A histidine, able both to donate and to accept hydrogen bonds, sits beside a stretch of glycines and leucines on the target, a response regulator from Sphingomonas. The binder is a 63-residue miniprotein with two helices, so every residue numbered above 63 belongs to the target. All structures and binding changes here are computed predictions, not observations.

Target sequence: MPTSEENSVILLVDDEPAYAQIMSALAASMGHRLDHVANAADLPAWLDTKQYALILMDVEMPGIDGYKATAAIRSRGGWAIEVPIIAFTTLGKSRDADRFVAAGMDGVLAKPFGIVESAATLRQWLHDGKAPKRTRQTLEALLGAQQAATMFDRFYVSLAEAVELVDQGGDKARIGHKIGGLAGTLGLGVLSAAWLAMQDGGADHTWPTVRALSLDAIARRAG

Starting binder: MSLAARLFDEFSDLYQQNYEKFPPPPNYPNYYEYRERLFDAFVKFLKKKLKKIKKKKKKKKKK

The two are predicted to dock like this:
Amino acid sequence: MPTSEENSVILLVDDEPAYAQIMSALAASMGHRLDHVANAADLPAWLDTKQYALILMDVEMPGIDGYKATAAIRSRGGWAIEVPIIAFTTLGKSRDADRFVAAGMDGVLAKPFGIVESAATLRQWLHDGKAPKRTRQTLEALLGAQQAATMFDRFYVSLAEAVELVDQGGDKARIGHKIGGLAGTLGLGVLSAAWLAMQDGGADHTWPTVRALSLDAIARRAG
Amino acid sequence: MSLAARLFDEFSDLYQQNYEKFPPPPNYPNYYEYRERLFDAFVKFLKKKLKKIKKKKKKKKKK
Repeated sequence: MPTSEENSVILLVDDEPAYAQIMSALAASMGHRLDHVANAADLPAWLDTKQYALILMDVEMPGIDGYKATAAIRSRGGWAIEVPIIAFTTLGKSRDADRFVAAGMDGVLAKPFGIVESAATLRQWLHDGKAPKRTRQTLEALLGAQQAATMFDRFYVSLAEAVELVDQGGDKARIGHKIGGLAGTLGLGVLSAAWLAMQDGGADHTWPTVRALSLDAIARRAG
Repeated sequence: MSLAARLFDEFSDLYQQNYEKFPPPPNYPNYYEYRERLFDAFVKFLKKKLKKIKKKKKKKKKK
């Protein structure tokens, strides 16, 4: 029985104490701890001291840009590229999937929320937020460590080629489906969601974001 | 080209040719299930290919 998921720490970025109380009680009932950040200015200090299994990000905080905070988290590299970041937003904004993906978010939990539905959502993301590690372990068992690493390297070559093709006017929808699926296969959720979003047409205003995420991932792999 | 690179390229081709099997998720709540299906499909693909390679090596050794 895997037990590592029972001791995971969730980060809530939300300025309302009531949500912090409710979400903390919910996490505790599932065997998890919740840290609460009410002011985005404090977020870097929390991220420097802990690796989180799940981040709930309020995108509607007054004076705090949750989309910008998400992008800043993703720019830190390492675990912060792969951690699930779930938009914590009102029902009206839950339908703006392209914007959440462009900012680097992986899903949505609507406000107000039901306890049963929220528990199921948290359990799902806490389990699958380890997809990149599970993928690497599975590939290493099948191929050995060196061949598994080579397979990831091959993906990053394909990613770089895809960036060039889109820059040269290539078919964003087709390339987005290819790279988004391959990134998802390797457990690279942020890249996967970003490239899949390019399939919807009208991707011209989202391409700078997808491009920047892709180039950053390539650079971090090399460095 | 390494074995890993060849197998990844082969899966990439299969994935692209079979859009019906791997449609993009319609919204965020389905993204988790999409990744699980892709991961499972990739693992099954790899196991199948590695088994065939093992059979080919056994055939050559019998010569």

Round 1 tries Y34K/R35E/E36R/F42Y. Binder Tyr34 grazes the target, Arg35 rests on Gly184, Glu36 forms a salt bridge with Arg134, and Phe42 lies against Met151 and Thr185. Would these mutations tighten or loosen the grip?

Prediction: Loosen it greatly, so the starting design stays. Arg36 now faces the like-charged Arg134, and Tyr42 brings a hydroxyl near the nonpolar Leu139 and Met151. Either could be costly.

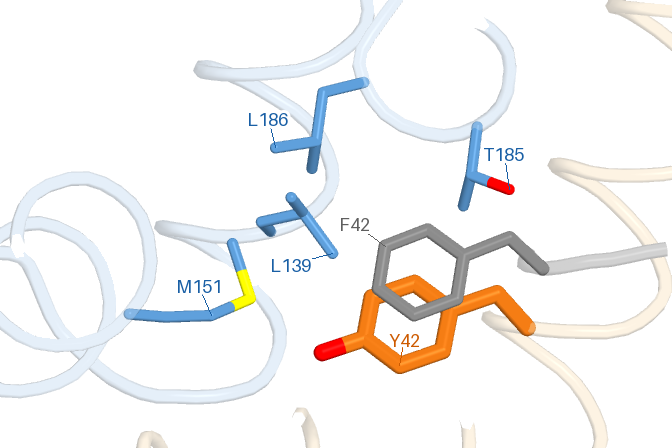
F42Y is shown with the old side chain gray, the new one orange, and target Leu139, Met151, Thr185 and Leu186 blue. Here and below, any dashes link polar atoms that lie close in one sampled model; the text counts only contacts that most of the models share.

Round 2 changes binder Tyr31, which hydrogen-bonds to target Ser192. Briefly: Y31V and binding?

Prediction: No real effect, and tyrosine stays. Valine loses the bond and only brushes Leu196, which suggests the bond is dispensable here.

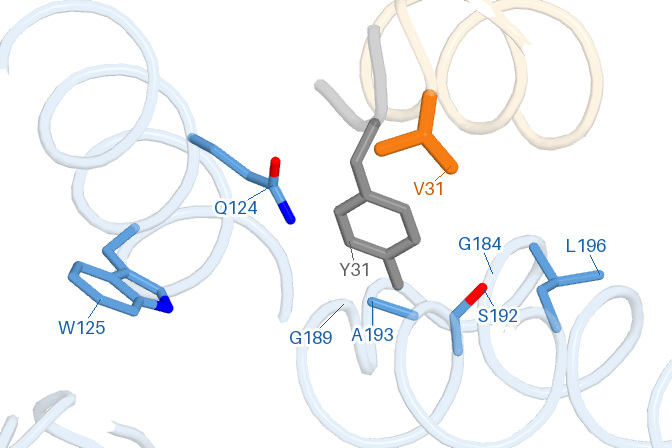
Y31V is shown near target Ser192, Ala193 and Leu196.

Round 3 tries A5K/D9N/L38M/F39P. Binder Ala5 touches target Arg154, Asp9 pairs with its charge, Leu38 covers Gly181, and Phe39 meets Thr135 and Thr138. Could you say whether the binder now attaches better?

Prediction: No, it attaches far less well, and the set is dropped. The pose shifts, Lys5 puts a positive charge beside Arg154, and Asn9 trades the salt bridge for a hydrogen bond. Proline may also distort the second helix.

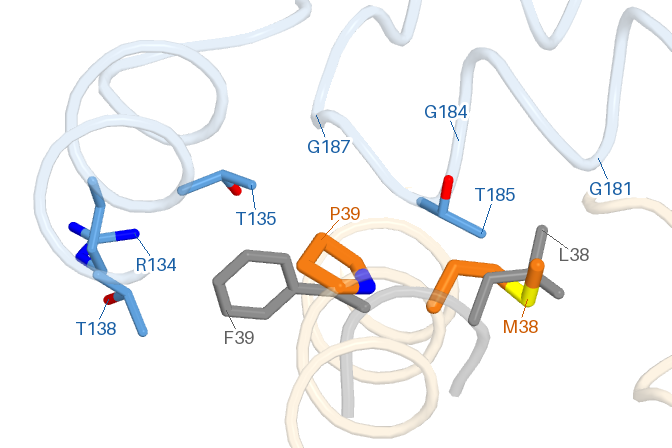
F39P/L38M is shown with target Thr135, Thr138, Gly181 and Thr185.

Round 4 changes binder Phe8, nestled among target Met151, Arg154, Phe155, Leu182 and Leu186. In what direction, if any, would F8L move binding?

Prediction: Upward, making this the best design so far. Leu8 keeps those neighbors except Leu186, while binder Gln16 gains hydrogen bonds to His177 and the backbones of Arg174 and Lys178. The smaller side chain may let the first helix settle better.

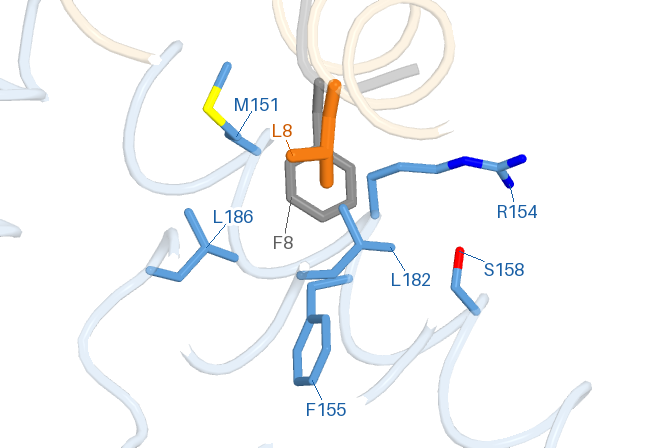
F8L is shown among target Met151, Arg154, Phe155 and Leu182.

Round 5 tries R35D/L38S/F42L. Binder Arg35 touches target Gly184, Leu38 meets Gly181 and Thr185, and Phe42 spans Leu139, Met151 and Thr185. Would the grip tighten or loosen?

Prediction: It loosens, and none is kept. Ser38 and Leu42 retain only Thr185, and Asp35 hardly reaches Gly184. The shorter side chains probably cover this surface poorly.

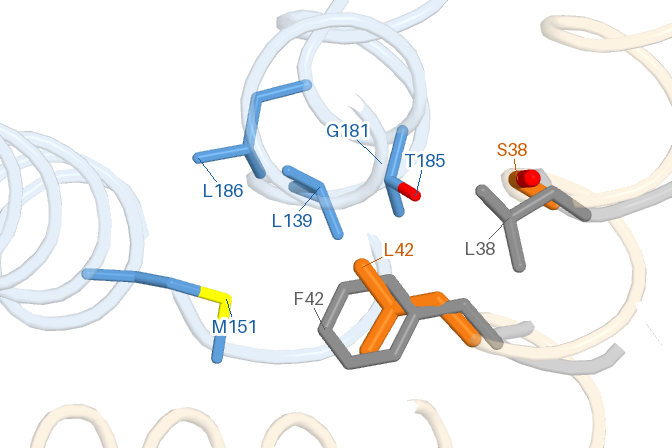
F42L/L38S is shown with target Leu139, Met151, Gly181 and Thr185.

In round 6, binder Ala4 sits against target Gln147, Thr150 and Met151, Gln16 has its bonds around His177, Tyr28 lacks a steady partner, and Lys47 leans on Leu142. Briefly: A4V/Q16S/Y28F/K47E and binding?

Prediction: Impairs it, so the set is discarded. Val4 adds Leu143 and Phe28 finds His127 and Ala193, but Ser16 loses the hydrogen bonds and Glu47 slips from Leu142. The losses apparently outweigh the gains.

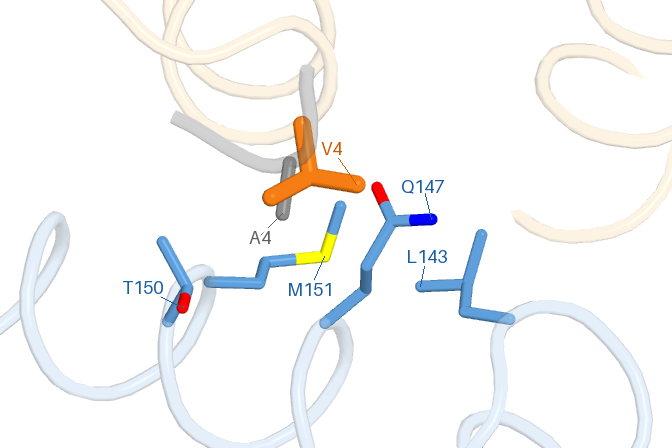
A4V is shown with target Leu143, Gln147, Thr150 and Met151.

Round 7 tries A4G/L14Y/Q16E/Y19K. Binder Ala4 and Gln16 start with the same partners, Leu14 has none, and Tyr19 touches target His177 and bonds to Gln199. Does the binder attach better than before?

Prediction: Yes, it attaches better, and all four carry forward. Gly4 keeps a backbone hydrogen bond to Gln147, binder Leu3 adds another, and Ser2 bonds to Thr150. Glu16 holds Lys178, while Tyr14 and Lys19 make little or no contact. Glycine may let the binder's tip approach more closely, though no single mutation can take the credit.

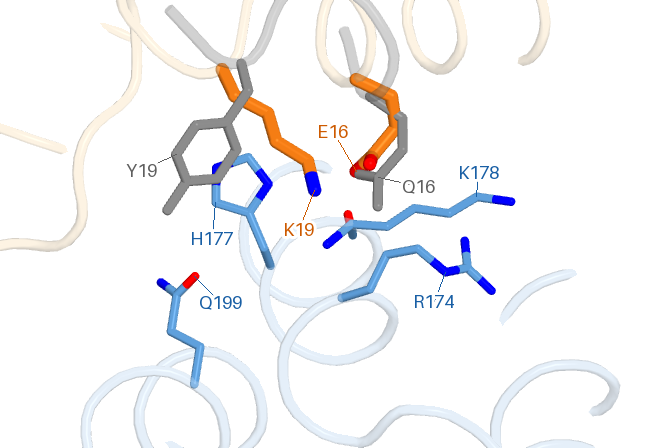
Q16E/Y19K is shown with target Arg174, His177, Lys178 and Gln199.

Round 8 changes binder Tyr32, which lies against target Gln124 and His127. In what direction, if any, would Y32R move binding?

Prediction: It stays about put, and Tyr32 remains. Arginine touches the same residues, its long chain perhaps standing in for the ring.

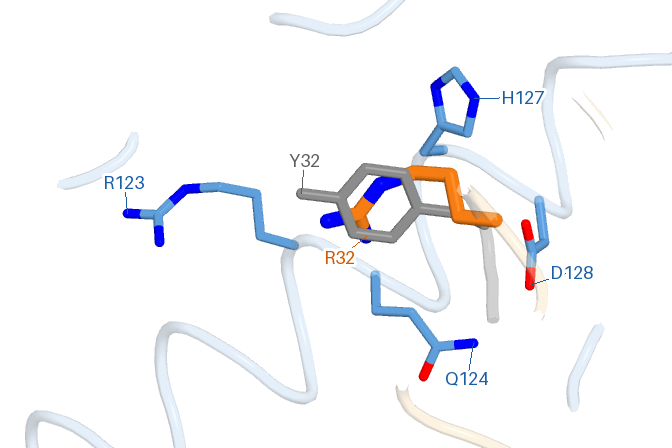
Y32R is shown near target Gln124, His127 and Asp128.

Round 9 tries F11L/F39H/L46Y. Binder Phe11 touches target Thr185, Phe39 meets Arg134, Thr135 and Thr138, and Leu46 contacts Leu142 and Met151. Would this tighten or loosen the grip?

Prediction: Loosen it greatly, and the set is dropped. Leu11 keeps Thr185, but His39 loses Arg134 and Tyr46 exchanges Leu142 for Leu139. More polar groups probably suit this face of the second helix poorly.

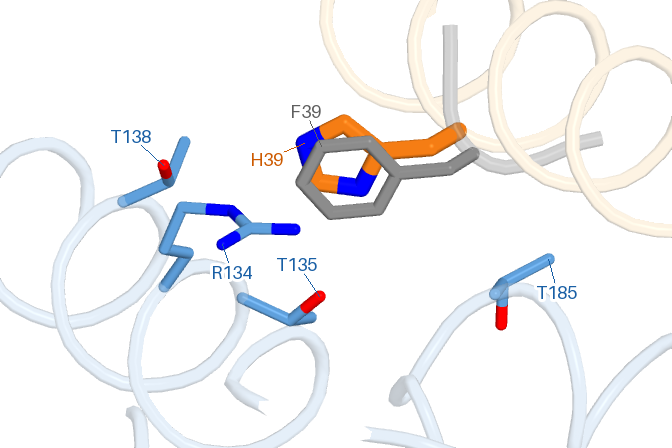
F39H is shown with target Arg134, Thr135 and Thr138.

Round 10 changes binder Glu36, which bonds to target His127 and pairs with the charge of Arg134. Briefly: E36Q and binding?

Prediction: No clear effect, so Glu36 stays. Gln36 hydrogen-bonds to Arg134, suggesting that a neutral polar partner is enough.

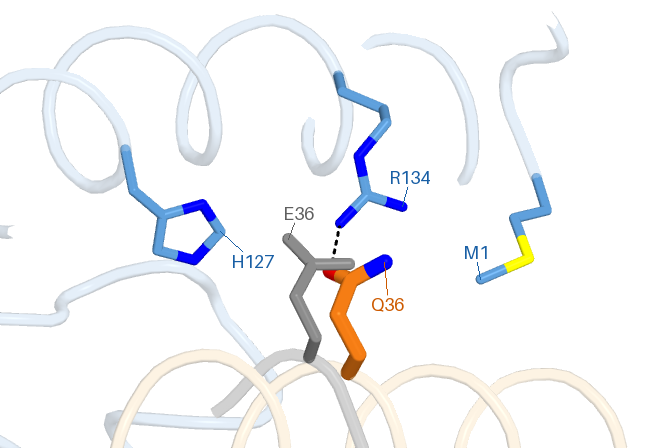
E36Q is shown with target His127 and Arg134.

Round 11 tries F11W/P24V/Y32R. Binder Phe11 rests on target Thr185, Pro24 on Gln199, and Tyr32 on Gln124 and His127. Could you say whether attachment improves?

Prediction: Yes, it attaches better, and this becomes the best design so far. Trp11, whose ring offers an NH, hydrogen-bonds to Thr185, Val24 meets Leu196, and Arg32 forms a salt bridge with Asp106. Binder Tyr28 and Tyr31 also reach Ile81. Since Y32R alone changes little, the gain likely needs at least one of its companions.

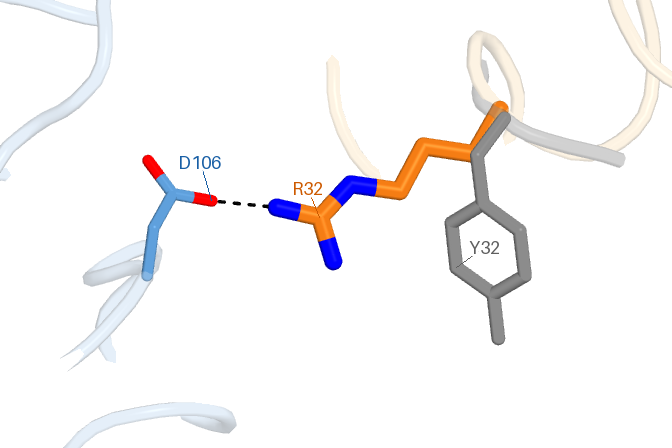
Y32R is shown with target Asp106, the old binder laid onto the new pose.

Round 12 tries A5R/W11F/R35F/F39Y. Binder Ala5 touches target Arg154, Trp11 bonds to Thr185, Arg35 pairs with Glu82, and Phe39 covers Thr135, Thr138 and Leu139. Which way, if any, would binding move?

Prediction: Downward, and none is kept. The Thr185 bond and Glu82 salt bridge vanish, and Arg5 lies against Arg154. A new bond from Tyr39 to Thr138 seems too little to compensate.

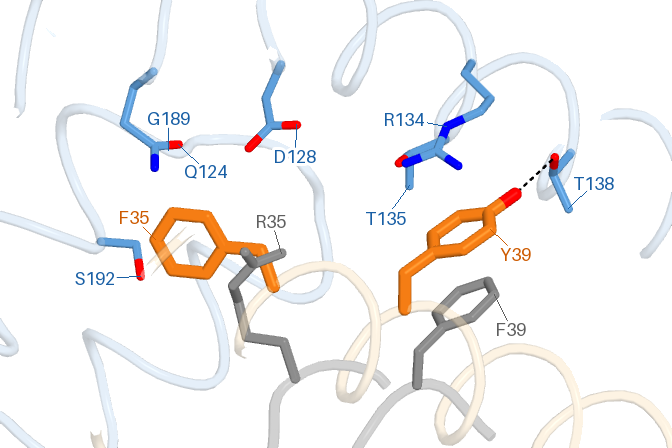
R35F/F39Y is shown with target Arg134, Thr138, Gly189 and Ser192.

Round 13 tries Y15R/K19P/V24P/Y28K. Binder Tyr15 hydrogen-bonds to target His177, Lys19 touches that histidine, Val24 meets Leu196, and Tyr28 contacts Arg74, Ile81 and Gly104. Would the grip tighten or loosen?

Prediction: Neither, likely, so the best design so far stands. Arg15 keeps only Gly181, and Pro19 and Lys28 disengage. A salt bridge from binder Glu16 to Arg174 and a backbone bond from Phe22 to His177 may offset those losses.

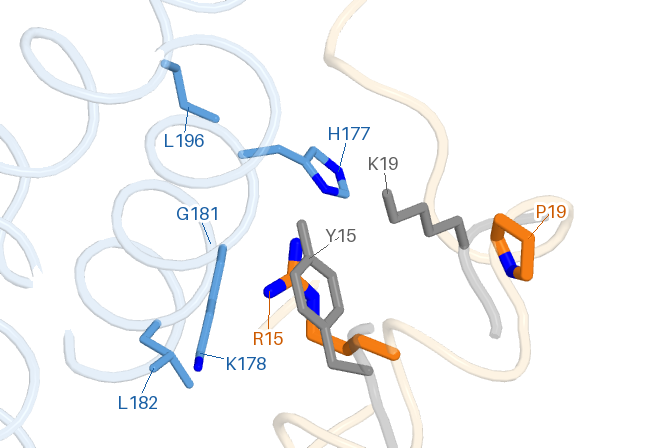
Y15R/K19P is shown with target His177, Lys178 and Gly181.

In round 14, binder Leu3 and Gly4 bond through their backbones to target Gln147, while Tyr15 lies over His177 and Gly181. Briefly: L3W/G4R/Y15D and binding?

Prediction: Impairs it severely, and the set is discarded. No reliable pose emerges, so contacts cannot explain the result. Crowding at the binder's tip and a short acid at position 15 are both possible causes.

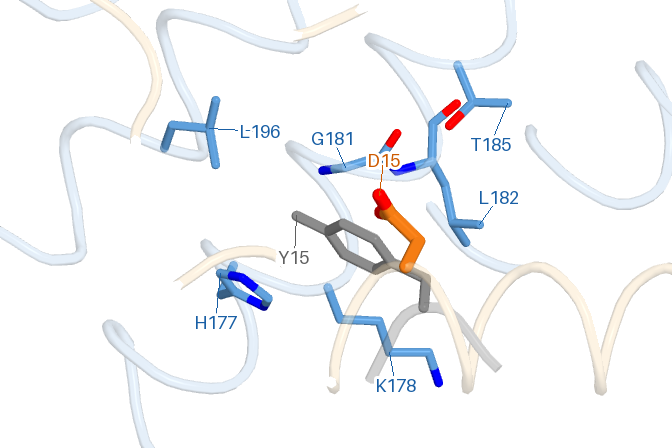
Y15D is shown near target His177, Lys178 and Gly181, the variant laid onto the earlier design's pose.

Round 15 tries L3E/E16Q/L38Y/F42R. Binder Leu3 bonds to target Gln147 and Glu16 to His177 and Lys178, while Leu38 covers Gly181 and Phe42 spans Leu139, Met151 and Thr185. Does the binder attach better afterward?

Prediction: No, it attaches far less well, and none is kept. The binder cannot be placed with confidence, so the cause is a guess: Arg42 would bring a charge into a largely nonpolar patch, and Tyr38 might not fit.

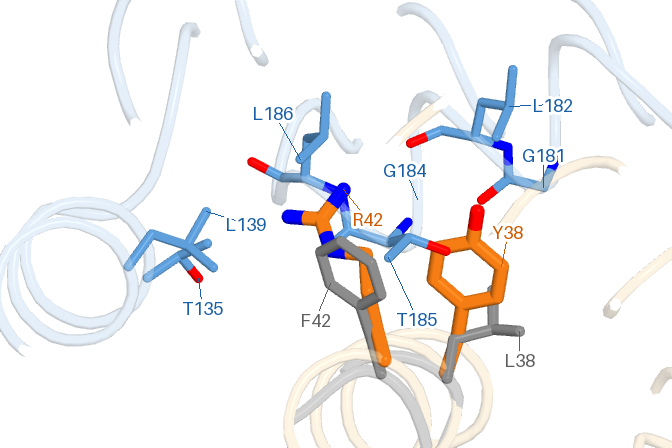
F42R/L38Y is shown near target Leu139, Gly181 and Thr185, the variant laid onto the earlier design's pose.

The best design overall comes from round 11 and carries A4G/F8L/F11W/L14Y/Q16E/Y19K/P24V/Y32R. It is predicted to bind far better than the start, with a confidently modelled interface.

Final binder: MSLGARLLDEWSDYYEQNKEKFPVPPNYPNYREYRERLFDAFVKFLKKKLKKIKKKKKKKKKK

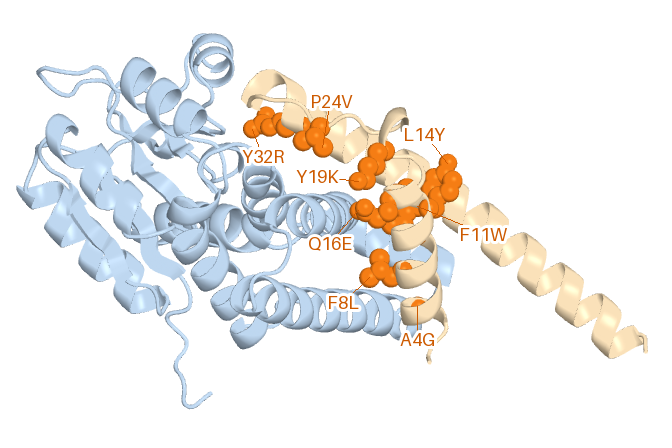
The final complex is shown with the target pale blue, the binder pale orange, and side chains that differ from the start as orange spheres.

On the binder's first helix, the predictions favor a small residue at position 4 near target Gln147, leucine at 8 against Met151 and Phe155, aspartate at 9 opposite Arg154, tryptophan at 11 on Thr185, and glutamine or glutamate at 16 near His177 and Lys178. Only the gain from Leu8 is isolated, and the other preferences are inferred from grouped mutations.

On the second helix, they favor a nonpolar face of Leu38, Phe39, Phe42 and Leu46 against target Gly181, Leu139, Met151 and Leu142, with arginines at 32 and 35 reaching Asp106 and Glu82. Binder positions 31 and 36 each tolerate a single substitution, and Tyr15 can yield to arginine alongside other changes. The predictions disfavor sets that put positive charge beside target Arg134 or Arg154, proline within the second helix, polar groups on its nonpolar face, or extra bulk at binder position 4.